Editing a minibinder against spore coat protein C

The target is spore coat protein C from the Bacillus cereus group.

Target sequence: MGNYFYDYYESDRTFKNNINRRDDYKFSSPICNFFKKLTSGDNIDTLIIGGKNHSVDAFVGFDENTGVITFVKDDGAVFIVGCDRLDAVIIDDRDC

Starting binder sequence: GKIKLLTGYAGDENGDPQLFLAKKNGKYIVILFAYDPKEKKLEFKVVKEIDTDDEDEVLKEFDKAYEELLKEIKEEEKKLLQ

Co-folded model of the target and the binder:
Amino acid sequence: MGNYFYDYYESDRTFKNNINRRDDYKFSSPICNFFKKLTSGDNIDTLIIGGKNHSVDAFVGFDENTGVITFVKDDGAVFIVGCDRLDAVIIDDRDC
Amino acid sequence: GKIKLLTGYAGDENGDPQLFLAKKNGKYIVILFAYDPKEKKLEFKVVKEIDTDDEDEVLKEFDKAYEELLKEIKEEEKKLLQ
């Protein structure tokens, strides 16, 4: 289930259209764009997907053509998810 | 401390600058993310703290912060062209 504020801005409101570009800007939501600028190894604390928390450790990479993000967990396991499935992202400002 | 990124304005076609509505310690805040090409890292700055839990007012304050950011960018570009 989505975050109320996320659903509000993602529901075809004008804020989404302030960056009114052609459809060739795939995966252009604010959360997807956030991951476009990260560097492999950057710390991410928690992903919220369908209202559920998923702990991760670090960002590995983002395939902008497919929208797929790869993370690594504390135990070394790989976690893979589409950026458009994220309701919210939790970061820790100590890691920045 | 932990910061929950909620929603935002997407920025330009390169995703810069990004403005997010977020929550930290039960308080809504507005965060500006910008890439520092010298340090090759994403930097962030809290540009506003929103002192209400009324979600309609929170969204109004977020929209104001975005409009203020756009105005500042436009004025800075004007100075560089002089």

All structures and binding effects described here are predicted by computation, and none has been measured.

1. Note on L5K + Y66Q: predicted binding drops sharply from that of the starting design, which remains the running best. The binder's Leu5, in strand 1, rests against target Phe34 and shares a backbone hydrogen bond with target Val89, while its helix residue Tyr66 makes no lasting contact. The variant cannot be placed reliably on the target. A charge beside a phenylalanine in a nonpolar patch is a plausible cause, though the helix edit may contribute.

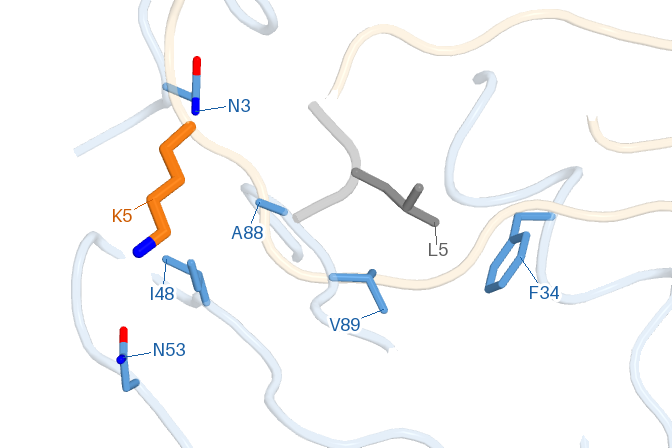
L5K on the earlier pose near target Phe34, Ile48 and Val89, with the old side chain in gray, the new one in orange and target residues in blue. Here and below, any dashes link polar atoms that lie close in one sampled model; the text counts only contacts that most of the models share.

2. Consider L6Q + E13M, which is predicted to worsen binding greatly. The binder's Leu6, in strand 1, only grazes target Ile31 and Asp87, and its loop residue Glu13 just reaches target Tyr25. After the edits, no dependable binding arrangement emerges. Such faint contacts do not explain so large a loss.

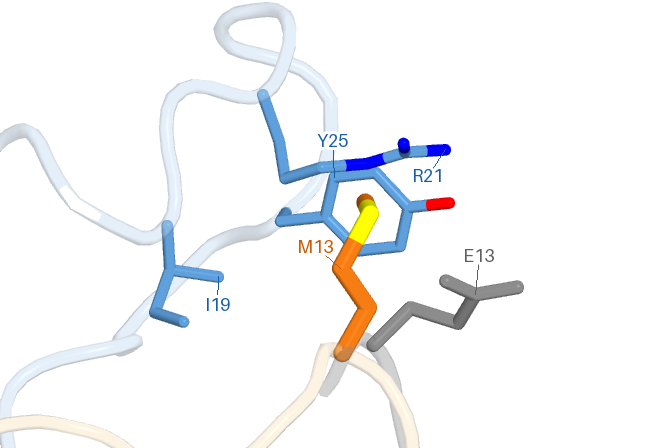
E13M overlaid on the earlier pose, with target Ile19, Arg21 and Tyr25.

3. Once Y9H is made, the binder is expected to hold the target more loosely. Its Tyr9, in strand 1, lies against target Phe15 and Asn18, whereas the smaller histidine only brushes target Pro30. The binder moves, bringing its Ala10 against target Asn33 but breaking the hydrogen bond from its Asn14 backbone to target Lys37. The larger ring may help hold the starting orientation.

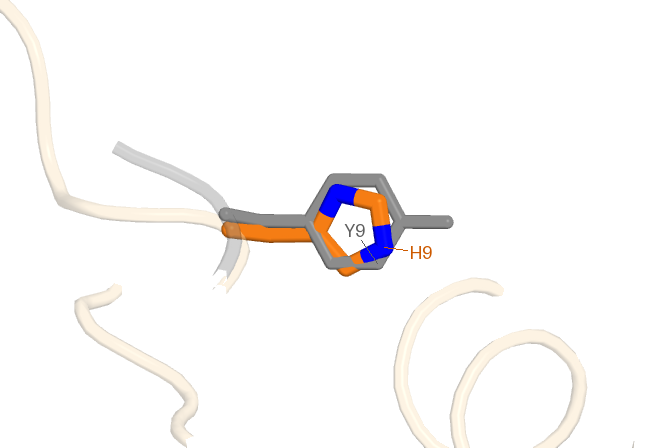
Y9H, with the old binder overlaid on the new pose and no target residue near enough to draw.

4. For the I3K + F44L variant, predicted affinity falls far below the running best. In binder strand 1, Lys3 keeps the backbone bond to target Ile91 and turns simple packing against target Asp93 into a salt bridge. In strand 4, Phe44 covered target Asp93 and Cys96, but leucine hardly reaches the target. The binder shifts and loses hydrogen bonds to target Asp93, Lys37 and Asn33. A new salt bridge need not make up for contacts lost around it.

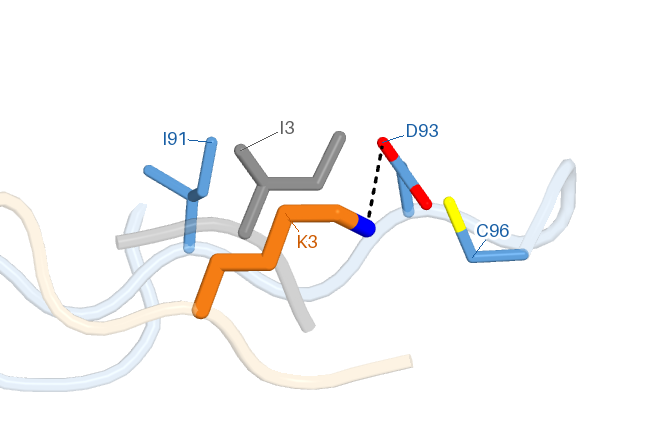
I3K beside target Ile91, Asp93 and Cys96.

5. Carrying K4M, the binder is predicted to attach more firmly, and this design becomes the running best. Both side chains extend from strand 1 onto target Ile48, Ala88 and Ile90. Methionine offers similar reach without a charge, which probably suits this nonpolar patch better. The binder also repositions to engage the target's N-terminal segment: its Leu6 backbone, Asp56 and Asp63 form hydrogen bonds with target Asn3, Tyr4 and Tyr8, respectively.

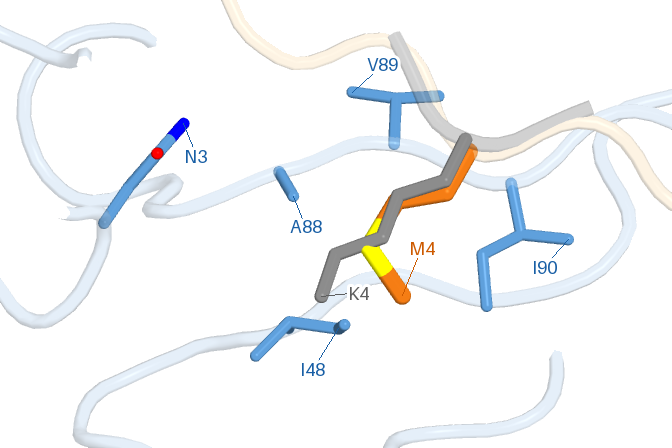
K4M among target Ile48, Ala88 and Ile90.

6. Carrying D12N + L42I + L59Y + E77R, the modelled complex appears much less stable than the running best. In binder strand 4, Ile42 keeps leucine's contact with target Leu38 but gives up Phe34. In the helix, Tyr59 loses leucine's packing against target Phe5 and Tyr8. Binder Asn12 and Arg77 find no lasting partner, and in the altered pose Leu6 leaves target Asn3 and Phe5. Lost nonpolar packing is a likely cost, but no edit is isolated.

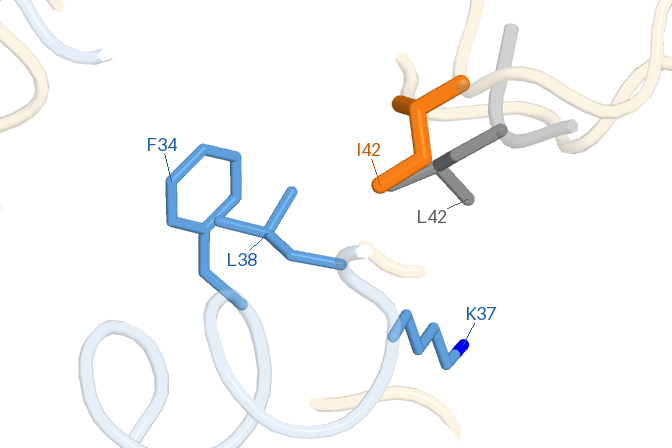
L42I with target Phe34, Lys37 and Leu38.

7. Note on F20Y + D63V: computed binding goes down. In binder strand 2, Tyr20 still sits against target Pro30 and Phe34 and adds hydrogen bonds to their backbones. In the helix, Val63 cannot make aspartate's hydrogen bond to target Tyr8 and loses touch with it. As the binder moves, its Gln18 also releases the backbone of target Asn33. These losses may outweigh the new bonds.

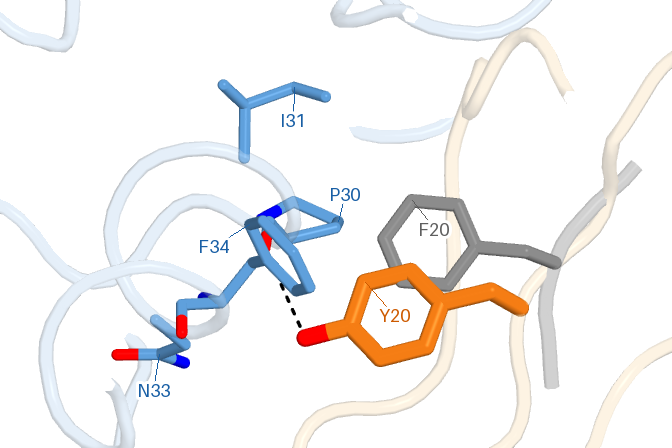
F20Y next to target Pro30, Ile31, Asn33 and Phe34.

8. Consider L6M + Q18D + E55Y + L59M, which worsens predicted binding. In binder strand 2, Asp18 trades glutamine's contacts with target Asn33 for a salt bridge to target Lys37. Binder position 6 loses target Asn3 and Phe5, and helix positions 55 and 59 lose their packing on target Tyr4, Phe5 and Tyr8. In the new pose, binder Thr7, Leu21 and Tyr28 also leave Phe5, suggesting that release of the target's N-terminal segment is costly.

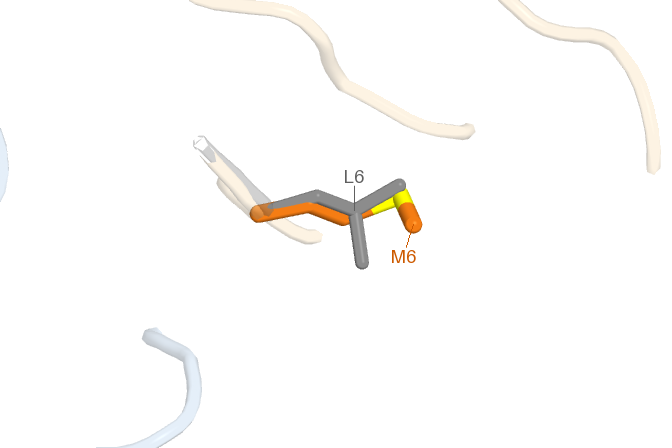
L6M, with the old binder superposed on the new pose and no target residue in drawing range.

9. Once K2R + L21F is introduced, the modelled binder holds the target far more loosely. Its Arg2, in strand 1, preserves lysine's salt bridge to target Asp45 and packing on Ile90, and also reaches Asp92. Binder Leu21, in strand 2, lay against target Phe5, but the bulkier phenylalanine has no stable contact. The pose changes and binder Leu6 loses target Asn3 and Phe5. Poor fit at position 21 is plausible, though either edit could be responsible.

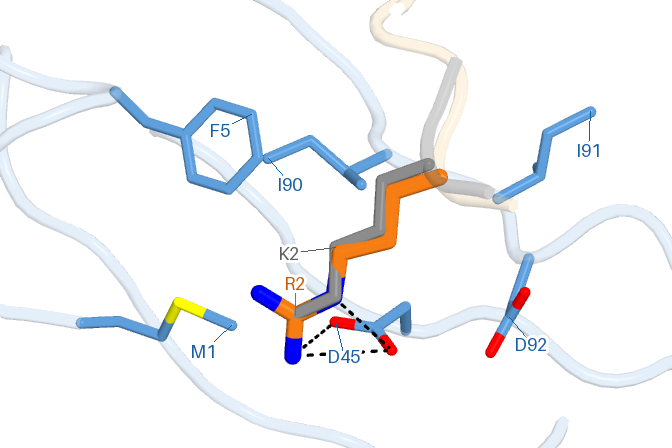
K2R near target Asp45, Ile90 and Asp92, with the old binder overlaid on the new pose.

10. For the G1D variant, computed affinity falls relative to the running best. The binder's terminal Gly1 uses its backbone to hydrogen-bond with target Asp92 and Asp93. Aspartate keeps the bonds to Asp93, loses the one to Asp92, and puts a negative charge near Asp93. The lost bond, perhaps together with repulsion, could account for the decline.

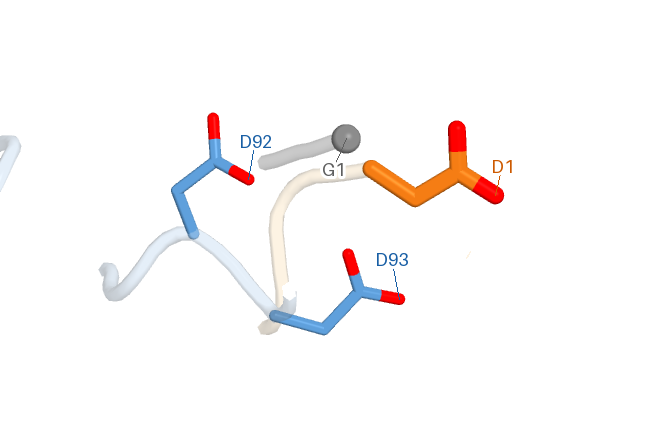
G1D beside target Asp92 and Asp93.

11. Carrying G1S + L6M + L59M + E77L, the binder is expected to attach much less firmly. Its Ser1 retains only the backbone-to-backbone bond with target Asp93. Its Met6 merely skims the surface, losing leucine's hold on target Asn3 and Phe5. In the helix, Met59 preserves packing on target Phe5 and Tyr8, and position 77 stays out of contact. The visible losses point to positions 1 and 6 without separating them.

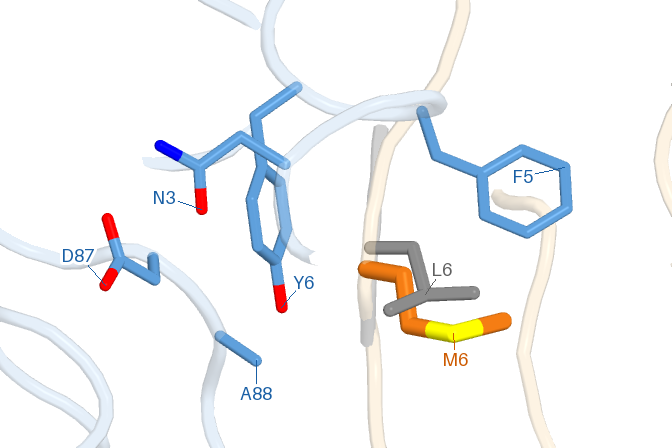
L6M with target Asn3, Phe5, Tyr6, Asp87 and Ala88.

12. Carrying G1D + A10E + K23R + F44M, the modelled complex appears more stable and becomes the running best. In binder strand 1, Glu10 reaches target Ser28 and bonds through its backbone to target Asn33, which alanine only grazed. Binder Met44 keeps phenylalanine's contacts with target Asp93 and Cys96, and Arg23 in strand 2 has no steady partner. Binder Asp1 still faces a like charge, but this time retains the bond to target Asp92. Elsewhere, contacts form with target Tyr9 and Ile31, and the bond to target Tyr4 disappears. Since G1D alone was unfavorable, the gain probably depends on one or more of its companions.

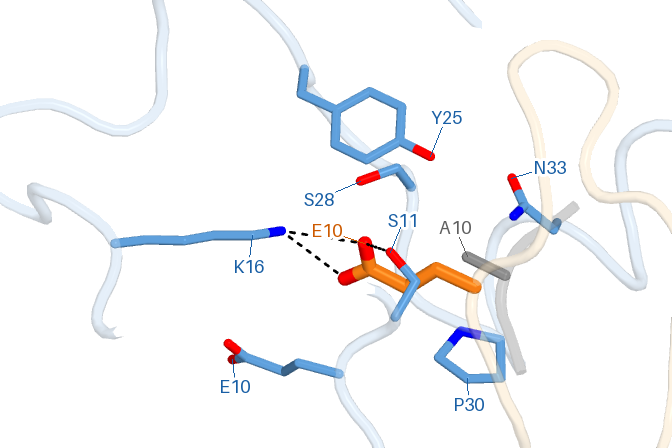
A10E with nearby target residues, including Ser28, Pro30 and Asn33.

13. Note on D16N + K78E: predicted binding goes down steeply. The binder's loop residue Asp16 forms a salt bridge with target Lys37, which neutral asparagine cannot sustain. The bond from the binder's Asn14 backbone to that lysine goes too, and its Glu10 contacts rearrange. Helix position 78 has no steady contact in either form, so losing Lys37 is the likelier cause, although the charge reversal may act indirectly.

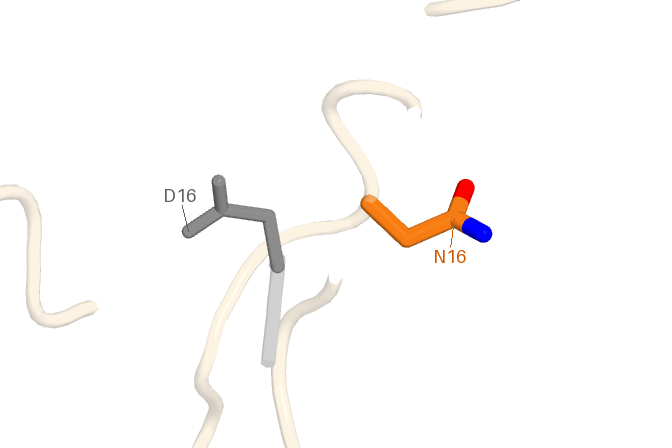
D16N, with the old binder placed on the new pose and no target residue close enough to show.

14. Consider K2R + M4F + G8T + G15E, which is computed to worsen binding greatly. Beforehand, binder Lys2 pairs with target Asp45, Met4 covers target Ile48, Ala88 and Ile90, and Gly8 in strand 1 and Gly15 in a loop lightly touch the target. The variant has no trustworthy pose from which to read contacts. Every edit adds bulk, and glycine permits unusual backbone angles, so crowding or strain is possible.

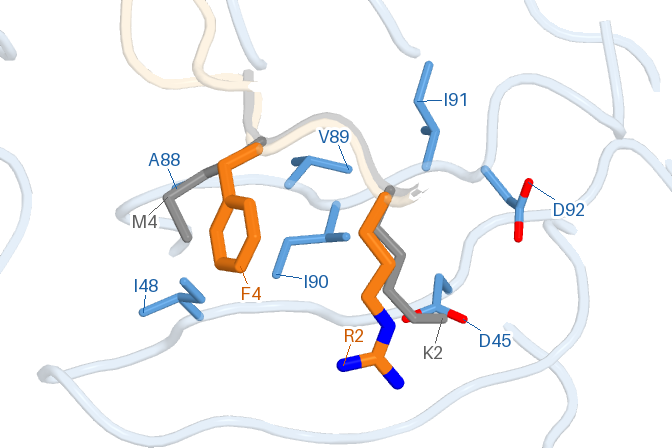
K2R + M4F on the earlier pose, near target Asp45, Ile48, Ala88 and Ile90.

15. Once D1M + L5V + L6I + F20Y is in place, the binder is predicted to bind far more loosely. In the running best, its Asp1 bonds to target Asp92 and Asp93, its Leu5 and Phe20 meet target Phe34, and its Leu6 holds target Asn3 and Phe5. The variant's placement is too uncertain to assign contacts. Valine and isoleucine branch nearer the backbone than leucine and may fit poorly, but the cause is unresolved.

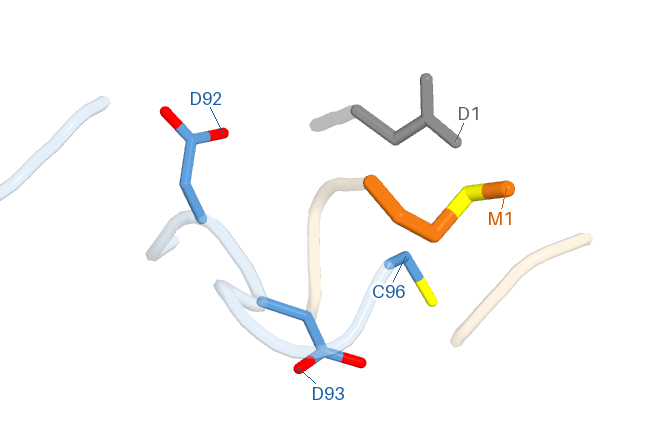
D1M with target Asp92, Asp93 and Cys96.

16. For the D16N + I29V variant, expected affinity falls relative to the running best. Binder position 29, in strand 3, has no regular target contact before or after. Asn16 again loses the salt bridge to target Lys37, and the binder's Asn14 backbone again lets go of that lysine. The same losses with a different companion edit strengthen the case for a negative charge at position 16.

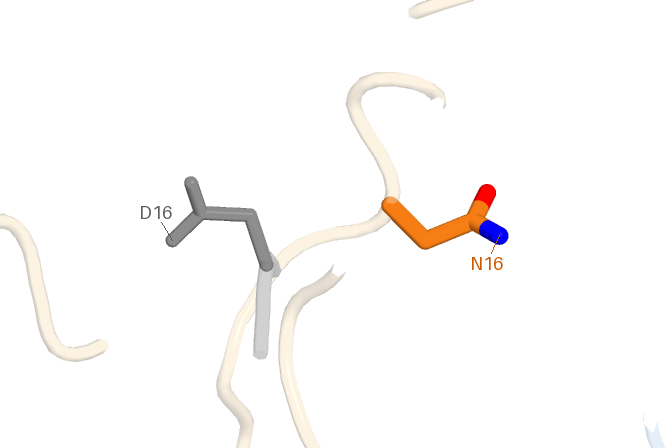
D16N in an overlay of the old binder on the new pose, with no target residue near enough to appear.

17. Carrying Y28W + F33L + L59K + D63I, the binder is predicted to attach much less firmly. In its strand 3, Trp28 still meets target Phe5, while Leu33 keeps target Phe34 but loses Ile91. In its helix, Lys59 exchanges packing on target Phe5, Tyr8 and Tyr9 for a salt bridge to target Asp12. Binder Ile63 forfeits hydrogen bonds to both tyrosines and a salt bridge to target Arg13, and the pose changes. The new charge pair seems a poor substitute for these contacts.

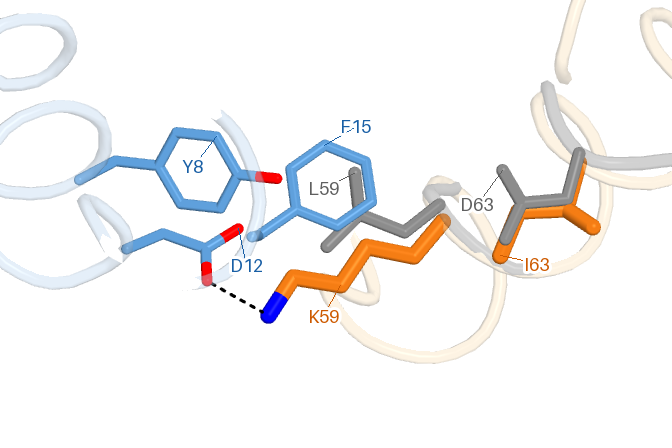
L59K + D63I near target Tyr8, Asp12 and Phe15, with the old binder overlaid on the new pose.

18. Carrying P17N + I29V, the computed complex appears more stable and becomes the running best. Neither binder position 17, in strand 2, nor position 29 holds the target before or after. Elsewhere, binder Glu10 leaves target Ser28 and engages Asn33 with its side chain, Tyr35 meets target Lys37, and Leu6 releases target Asn3. Removing proline may relax the backbone, but the contacts do not clearly explain the gain, and neither edit is tested alone.

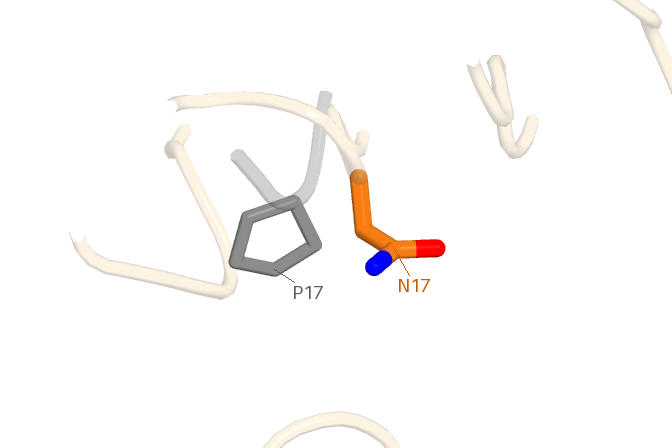
P17N, with the old binder set onto the new pose and no target residue within drawing distance.

Design 18 is the best overall and is predicted to bind far better than the start, with a confidently modelled interface. It carries G1D + K4M + A10E + P17N + K23R + I29V + F44M.

Final binder sequence: DKIMLLTGYEGDENGDNQLFLARKNGKYVVILFAYDPKEKKLEMKVVKEIDTDDEDEVLKEFDKAYEELLKEIKEEEKKLLQ

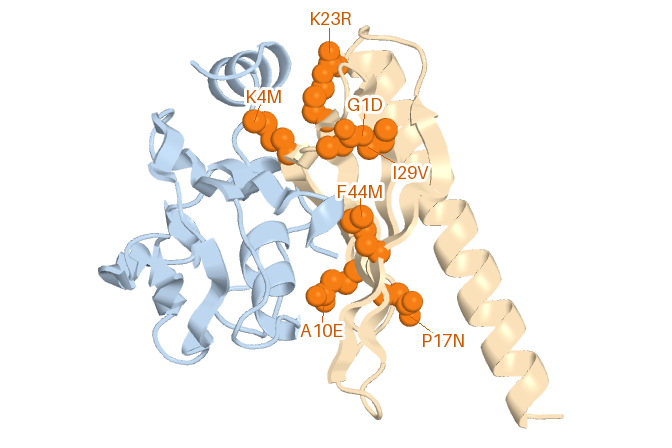
The whole final complex, with the target in pale blue, the binder in pale orange and side chains changed from the start as orange spheres.

The predictions favor a binder whose first strand pairs with the target's, joining the backbones of binder positions 3 and 5 to target Ile91 and Val89. Between them, an uncharged, flexible methionine at position 4 suits target Ile48, Ala88 and Ile90, the only gain traced to a single edit. Nonpolar binder residues Leu5, Phe20, Phe33 and Leu42 surround target Phe34, while binder Leu21, Tyr28 and Glu55 hold target Phe5. At binder position 44, both phenylalanine and methionine reach target Asp93 and Cys96.

Around this core, the favored designs keep complementary charges: binder Asp16 with target Lys37, which has the best support, binder Lys2 with target Asp45, and binder Lys24 with target Asp93. The predictions argue against neutralizing binder position 16, placing a charge at 5 or 59, making 63 nonpolar, or shortening the reach of 9, 33 or 44. They also disfavor poses that release the target's N-terminal aromatic residues. Most of these cautions come from combined edits, so the part played by each position remains an inference.